# Fitting a minibinder to a Christiangramia holo-[acyl-carrier-protein] synthase

A surface that mixes charged and aromatic side chains poses a chemical problem: a partner must cover the nonpolar parts without cutting charges off from water and leaving them unpaired. This site, on a holo-[acyl-carrier-protein] synthase family protein from Christiangramia, sets many lysines and arginines among its aromatic rings. The binder is a helical protein of 63 residues. Every binding outcome here comes from a predicted interface, so structures and outcomes alike are computed rather than measured.

Target sequence: MIGNDIIDLSISLPTNKSEDFRFLKKVFSEEEIVLIKESENPEILLWQLWSMKEAAYKAHQRAFKLPRKLNPIAYRCSLNSDNKSGIVKVDHSRYSTTTEINANYIHSSIDAKEEVFQKIYFNISHSKKDLRRNISAGLSVDESFIKVYKNAEGLPCIHLKKEDKILPISLSHHGNFTAFIIPLINS

Starting binder sequence: MKQYEDFTPRQKELFDEFLSEWFYINDVDDEEEGYQEVLESFTQAVDLADEDEDILLFVSFRQ

Co-folded model of the target and the binder:
């Protein structure tokens, strides 16, 4: 299953949510709050765990065709000692995650069995044209033959019109960044 | 579920921003169904957020 989340740190870091106890209790378990508070950088760890929860939610919703539900505390995160790989548990499911952190963004994705194409790009306008252009470059397909749409379950998909092929896509937008993941079936 | 008219002036500004971005990013065949999806997502975020500035943070969770 695919899932990802991008966080624009220029938006999230100034919120100082690691000092907002009411916010922490709504989103994070007691174990997660301890991890945040004991971290060398509590604000970064907070947004890492948040992005892990969102990535897992997208994969979990897709796997079970779940209705949309905003319940971040139900997604329980843990991190390995490298602080890049982790696990999110929800219901009876377990999702392995990988997080990339730099000065500009945090990006978490669900570890896939198959090969994926993924890209993170700067997108001031959030235009569909920019999205299709970036997909086109990644798949080596003419952008005029790419349609991004939501299926009957409300999940984003790509129709490659020339190949008459449908691929799932996981999308994330935050601030000036867009991220996506496309599985390369039998790739 | 709240209707648009039930939101405060600040919440209406945030709703309009989310609605515009959501339709710009997403292709939908049924604009009324899309609007109800946006309204549901925004209402859940309003109910969860303690401060209006957190509303758009919570709507991002629902890609």
């Amino acid at each position: 299953m695919i899932g990802n989340d991008i966080i624009d740190l220029s938006i999230s870091l100034p919120t100082n949510k690691s000092e907002d106890f009411r916010f922490l209790k709504k989103v994070f378990s007691e174990e997660e709050i301890v991890l945040i508070k004991e971290s060398e950088n509590p604000e970064i760890l907070l947004w890492q765990l948040w992005s892990m929860k969102e990535a897992a939610y997208k994969a979990h919703q897709r796997a079970f065709k779940l209705p949309r539900k905003l319940n971040p505390i139900a997604y329980r995160c843990s991190l390995n000692s490298d602080n890049k790989s982790g696990i999110v548990k929800v219901d009876h499911s377990r999702y392995s995650t990988t997080t990339e952190i730099n000065a500009n963004y945090i990006h978490s994705s669900i570890d896939a069995k198959e090969e994926v194409f993924q890209k993170i790009y700067f997108n001031i306008s959030h235009s569909k044209k920019d999205l299709r252009r970036n997909i086109s470059a990644g798949l080596s397909v003419d952008e005029s033959f790419i349609k991004v749409y939501k299926n009957a379950e409300g999940l984003p998909c790509i129709h490659l019109k020339k190949e008459d092929k449908i691929l799932p896509i996981s999308l994330s937008h935050h601030g000036n960044f867009t991220a996506f993941i496309i599985p390369l079936i039998n790739s | 579920m709240k209707q648009y008219e039930d939101f405060t002036p600040r919440q209406k500004e945030l709703f309009d921003e989310f609605l515009s971005e959501w339709f710009y990013i997403n292709d939908v065949d049924d604009e009324e169904e899309g609007y109800q999806e946006v309204l549901e997502s925004f209402t859940q975020a309003v109910d969860l957020a303690d401060e209006d500035e957190d509303i758009l943070l919570f709507v991002s969770f629902r890609q």

Each variant adds a binder mutation to the baseline, the best design so far, and only improvements are carried forward.

## Glu21Ser

Judged against the baseline, Glu21Ser confers essentially no change in predicted binding. In the binder's first helix, Glu21 only grazes target His173, and the shorter serine makes no lasting contact, so there seems little to lose.

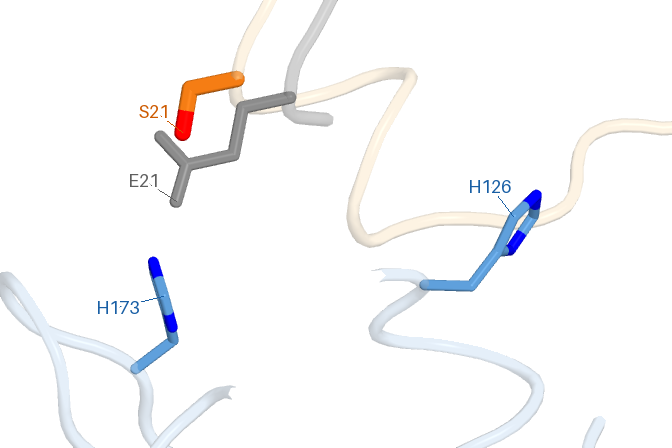
Glu21Ser near target His126 and His173, with the old side chain gray, the new one orange and target residues blue. Each close-up shows one of several predicted models, with close polar atoms joined by dashes; a bond that most other predictions lack is treated as absent in the text.

## Leu57Trp

The Leu57Trp form is predicted to grip the target about as tightly as the baseline. From the third helix, leucine lies against target Phe23, Trp47 and Trp50. Tryptophan keeps Trp47 but exchanges the others for target Ile11, Ser12, Thr15 and His174, apparently an even trade.

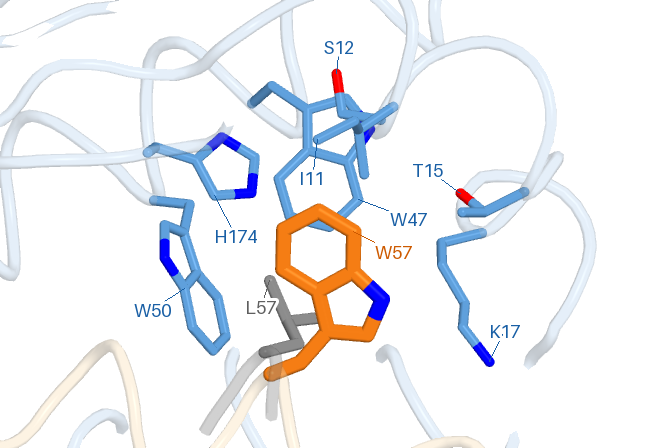
Leu57Trp among target Ile11, Ser12, Thr15, Trp47, Trp50 and His174.

## Glu40Gln

Glu40Gln makes modelled binding little different. Glu40, in the second helix, has no consistent target partner in this baseline, and glutamine only brushes target Arg68. The negative charge appears dispensable here.

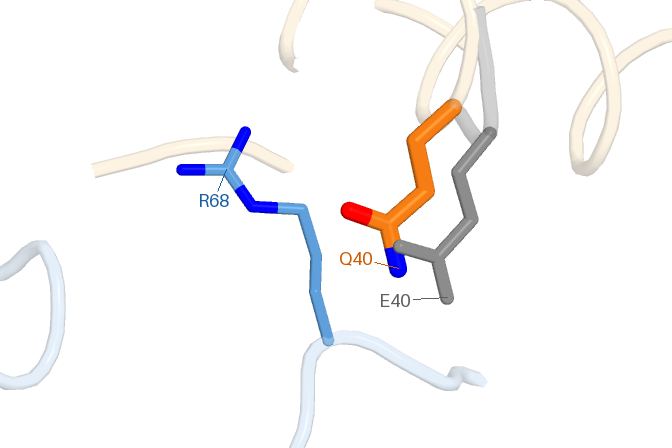
Glu40Gln beside target Arg68.

## Ser60Trp

For Ser60Trp, computed binding is on par with the baseline. The third-helix serine hydrogen-bonds to target Glu54, whereas tryptophan rests against target His173. The new packing may compensate for the lost bond.

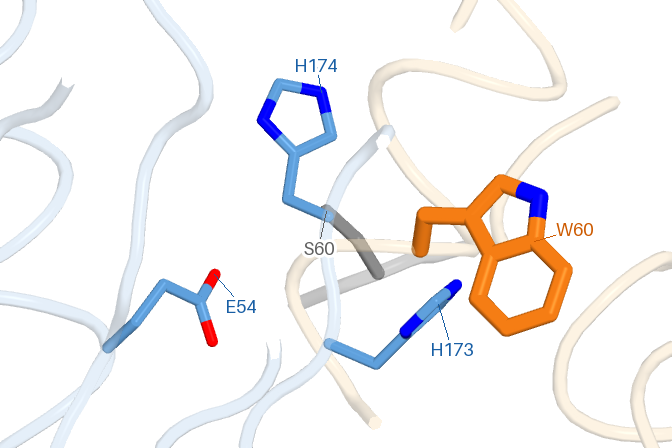
Ser60Trp with target Glu54, His173 and His174.

## Asp54Gln

The Asp54Gln variant is expected to bind less tightly than the baseline. Asp54, in the third helix, forms a salt bridge with target Lys17 despite lying near the negative target Asp20. Removing the charge plausibly sacrifices more attraction than it relieves repulsion, but the variant's modelled placement is too uncertain to show glutamine's contacts.

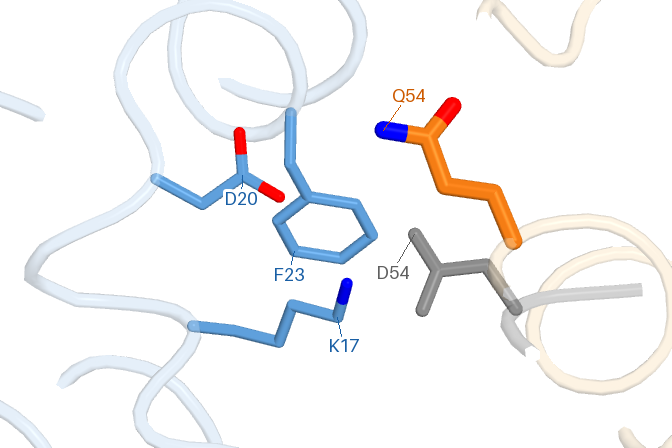
Asp54Gln with target Lys17, Asp20 and Phe23.

## Gln63Asp

Compared with the baseline, Gln63Asp leaves predicted binding about the same. At the binder's C terminus, aspartate keeps glutamine's contact with target Lys58 and adds target Pro156. Binder Leu57 meanwhile loses some aromatic contacts, which may offset any benefit.

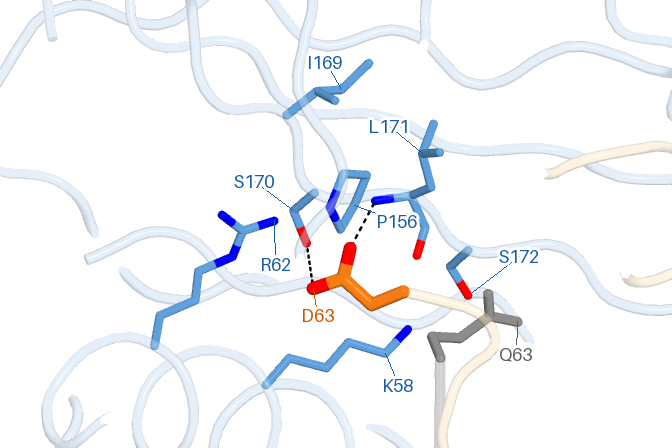
Gln63Asp near target Lys58, Pro156, Leu171 and Ser172.

## Asp54Asn

The Asp54Asn form is predicted to hold the target less tightly than the baseline. Asparagine is nearly the size of aspartate but cannot form its salt bridge with target Lys17. This variant also lacks a reliable bound structure, yet the decline with both neutral amides suggests that the charge matters.

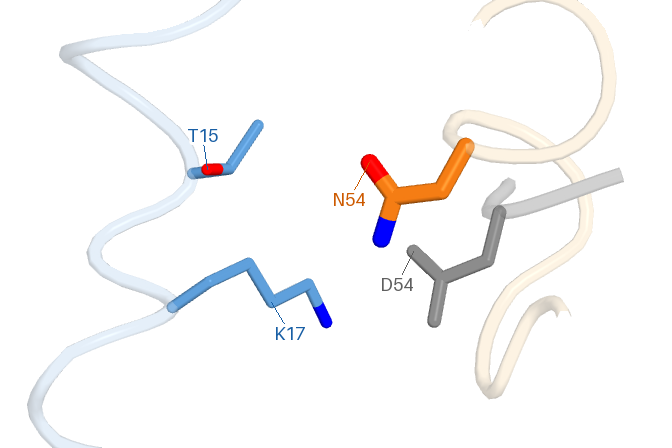
Asp54Asn with target Thr15 and Lys17.

## Gln63Tyr

Gln63Tyr makes no appreciable difference to computed binding. Where glutamine leans on target Lys58, tyrosine merely skims that residue and target Arg68, Leu171, Ser172 and His173. Together with the aspartate result, this suggests a tolerant terminal position.

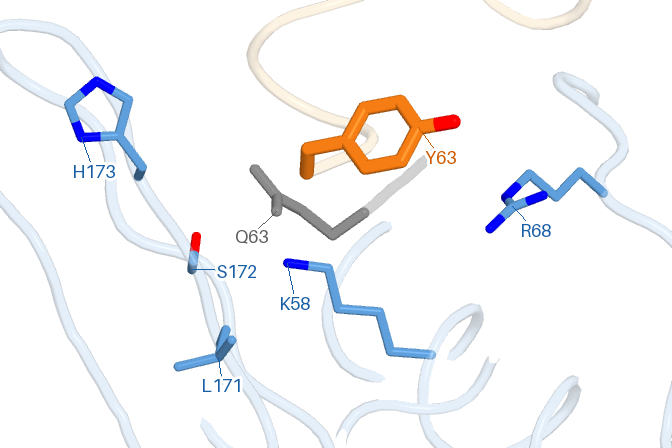
Gln63Tyr among target Lys58, Arg68, Leu171, Ser172 and His173.

## Ile25Met

With Ile25Met, predicted binding is level with the baseline. Both nonpolar side chains reach from the first helix to target His173, so they seem to do the same job. Binder Asp27 and Asp29 gain salt bridges while binder Asn26 loses hold of target Lys150, with no net advantage.

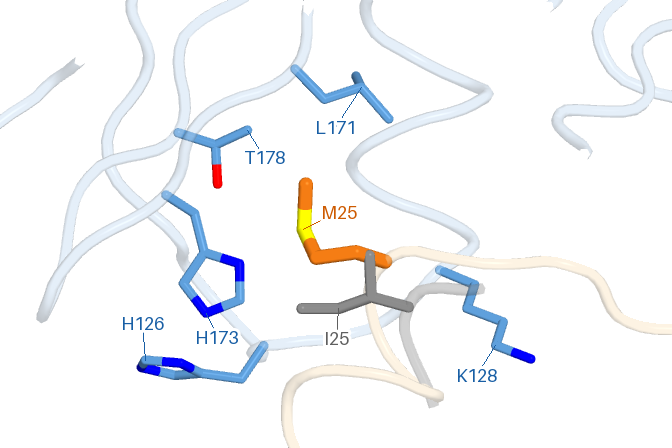
Ile25Met near target His126, Lys128, Leu171 and His173.

## Gln44Tyr

The Gln44Tyr variant is expected to bind about as well as the baseline. Glutamine in the second helix hydrogen-bonds to the backbone of target Leu70. Tyrosine keeps such a bond and adds packing against target Lys69 and Leu70, but hydrogen bonds lost elsewhere may cancel the gain.

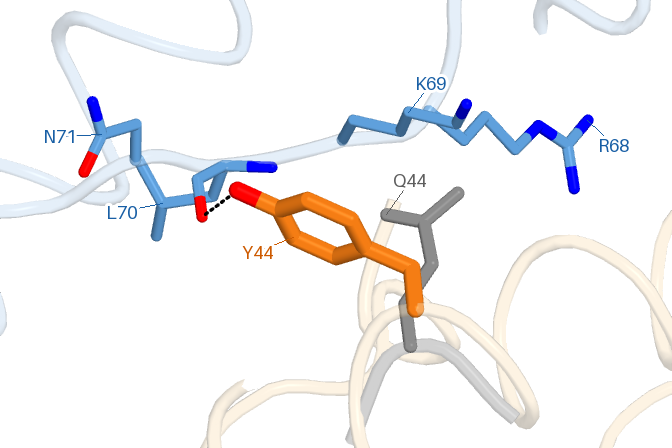
Gln44Tyr alongside target Arg68, Lys69, Leu70 and Asn71.

## Asp27Gln

Relative to the baseline, Asp27Gln brings no real change in modelled binding. In the loop after the first helix, aspartate makes only glancing contacts, while glutamine settles against target Lys128, Leu131 and Val148. Binder Tyr24 also gains hydrogen bonds, though other contacts disappear. Closer local contact need not improve the interface as a whole.

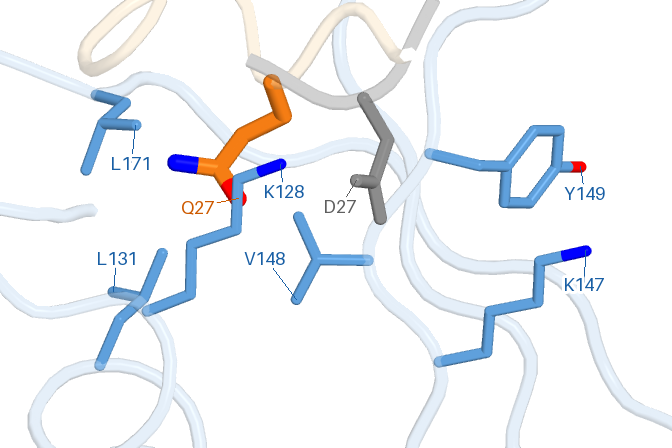
Asp27Gln near target Lys128, Leu131, Lys147 and Val148.

## Leu57His

The Leu57His form is predicted to grip more loosely than the baseline. Leucine sits against target Phe23, Trp47 and Trp50; with histidine, the bound arrangement is uncertain. Since the larger tryptophan is tolerated, histidine's polarity is a likelier cause than its bulk.

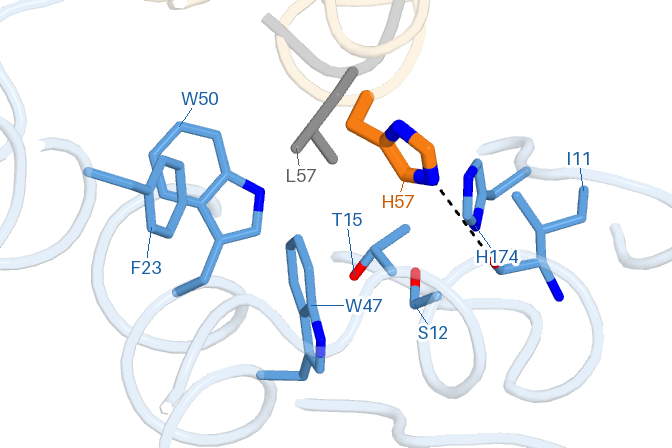
Leu57His near target Phe23, Trp47, Trp50 and His174.

## Arg62Phe

Arg62Phe makes predicted binding much stronger, and this variant becomes the baseline. Arginine in the third helix lies against target Arg68, placing positive charges together. Phenylalanine retains that contact and extends to target Tyr57, Lys69 and Leu70.

The mutation probably both relieves repulsion and buries nonpolar surface, since even lysine and arginine offer hydrocarbon stems for a ring to rest on. These effects cannot be separated here. Elsewhere, binder Gln63 gains backbone hydrogen bonds to target Lys58 and Ser172, while binder Asn26 and Ser60 lose their bonds to target Lys150 and Glu54, respectively.

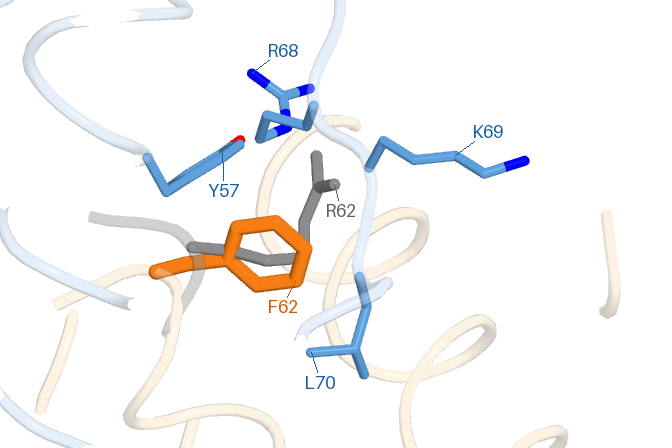
Arg62Phe with target Tyr57, Arg68, Lys69 and Leu70.

## Leu48Gln

For Leu48Gln, computed binding is weaker than that of the new baseline. The second-helix leucine packs against target Lys26 and Leu70. Glutamine keeps the backbone hydrogen bond to Lys26 and the Leu70 contact, even adding a bond to the Leu70 backbone. However, packing against Lys26 disappears, as does a salt bridge from binder Glu51 to target Arg22. The added bond may not repay these losses and the cost of stripping water from an amide.

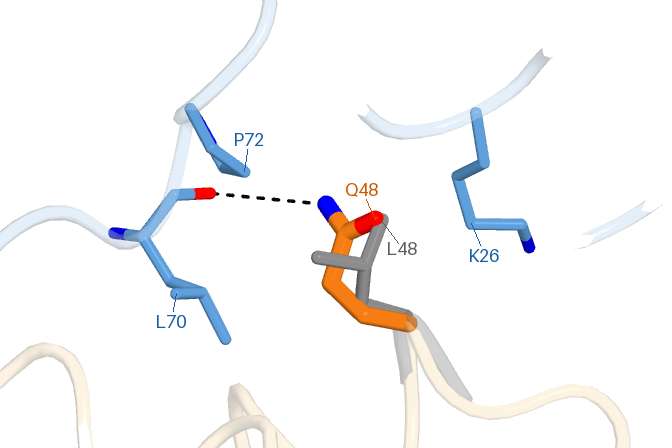
Leu48Gln with target Lys26, Leu70 and Pro72.

## Asn26Tyr

The Asn26Tyr variant is expected to bind more tightly than the baseline, so the mutation is carried forward with Arg62Phe. In the loop after the first helix, Asn26 offers only a backbone hydrogen bond to target Lys128. Tyrosine instead spreads across target Val148, Tyr149, Lys150, Pro156 and Leu171.

Covering this largely nonpolar patch is a likely source of the gain, although neighboring residues may contribute. Binder Glu21, Trp22 and Ile25 all acquire contacts, while binder Gln63 gives up its recently formed backbone bonds.

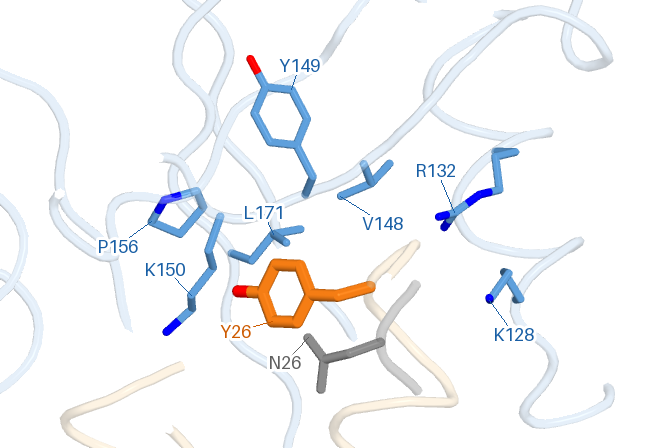
Asn26Tyr among target Lys128, Val148, Tyr149, Lys150, Pro156 and Leu171.

## Asp50Gln

Judged against this baseline, Asp50Gln leaves predicted binding about the same and is not kept. In the loop before the third helix, aspartate forms salt bridges with target Arg22 and Lys26. Glutamine lies against both without pairing charges. Unlike the charge on binder Asp54, this one appears replaceable, though the contacts do not establish why.

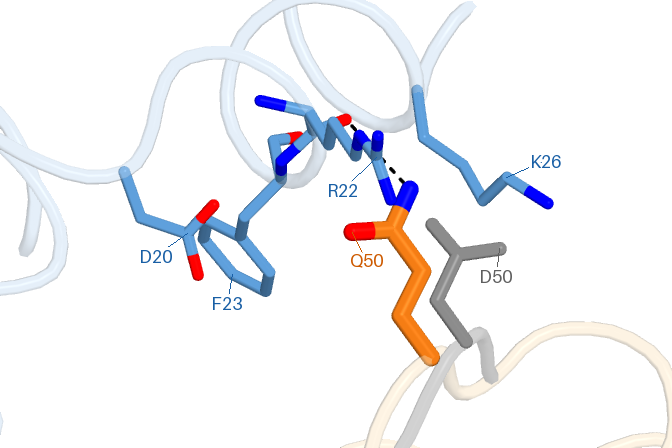
Asp50Gln with target Asp20, Arg22, Phe23 and Lys26.

## Ser41Trp

The Ser41Trp form is predicted to grip the target less tightly than the baseline. Serine in the second helix scarcely reaches target Arg68, whereas tryptophan contacts target Tyr57, Arg68, Lys69 and Leu70. Binder Phe62 already uses those same residues, so the rings may crowd each other. Consistent with a disturbed fit, binder Ile25 loses contact with target His173, and binder Gln63 loses its hydrogen bond to target Ser172.

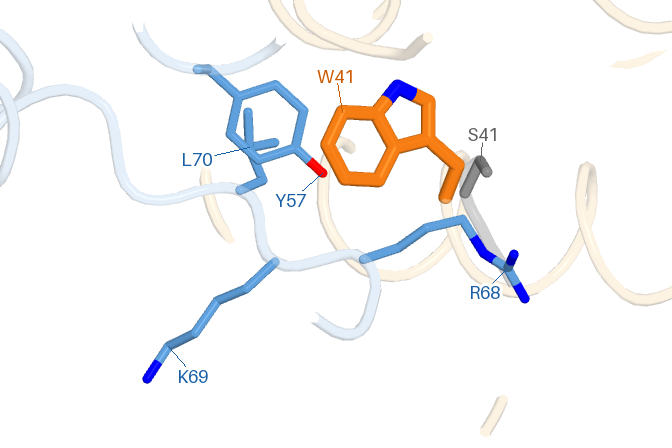
Ser41Trp with target Tyr57, Arg68, Lys69 and Leu70.

## The final design and what this target wants

The best design combines Arg62Phe and Asn26Tyr. Its predicted binding is far better than that of the start, and its interface is modelled with confidence.

Final binder sequence: MKQYEDFTPRQKELFDEFLSEWFYIYDVDDEEEGYQEVLESFTQAVDLADEDEDILLFVSFFQ

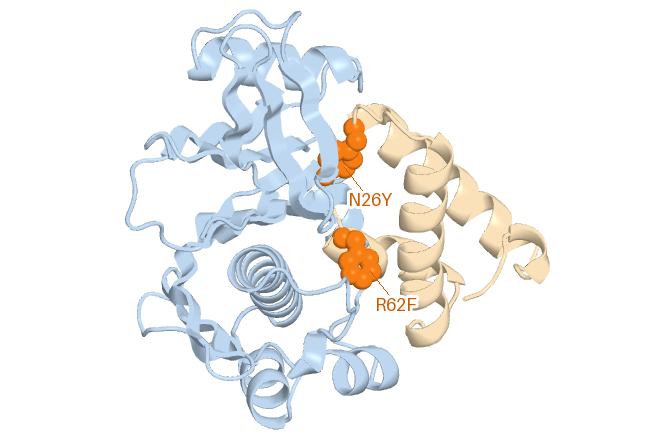
The final complex, with the target pale blue, the binder pale orange, and binder side chains Tyr26 and Phe62 as orange spheres.

The predictions favor nonpolar packing in two regions. In one, binder Leu48, Leu57, Phe58, Phe61 and Phe62 cover the surface around target Phe23, Trp50, Tyr57 and Leu70. Position 62 does far better with phenylalanine than arginine, position 48 prefers leucine to glutamine, and position 57 accepts leucine or tryptophan. The roles of binder Phe58 and Phe61 are inferred from contacts alone. In the other region, an aromatic tyrosine at binder position 26 suits the patch around target Val148 and Pro156.

Acidic binder residues complement the surrounding positive charges, including the untested Glu37, which pairs with target Arg68 and Lys150. The clearest case for keeping an acid is binder Asp54, opposite target Lys17. Binder positions 21, 27, 40 and 50 each tolerate a neutral replacement in the backgrounds tried.

The predictions argue against neutralizing binder position 54, putting histidine at 57 or glutamine at 48, and adding a bulky ring at 41 when Phe62 already occupies the neighboring target surface.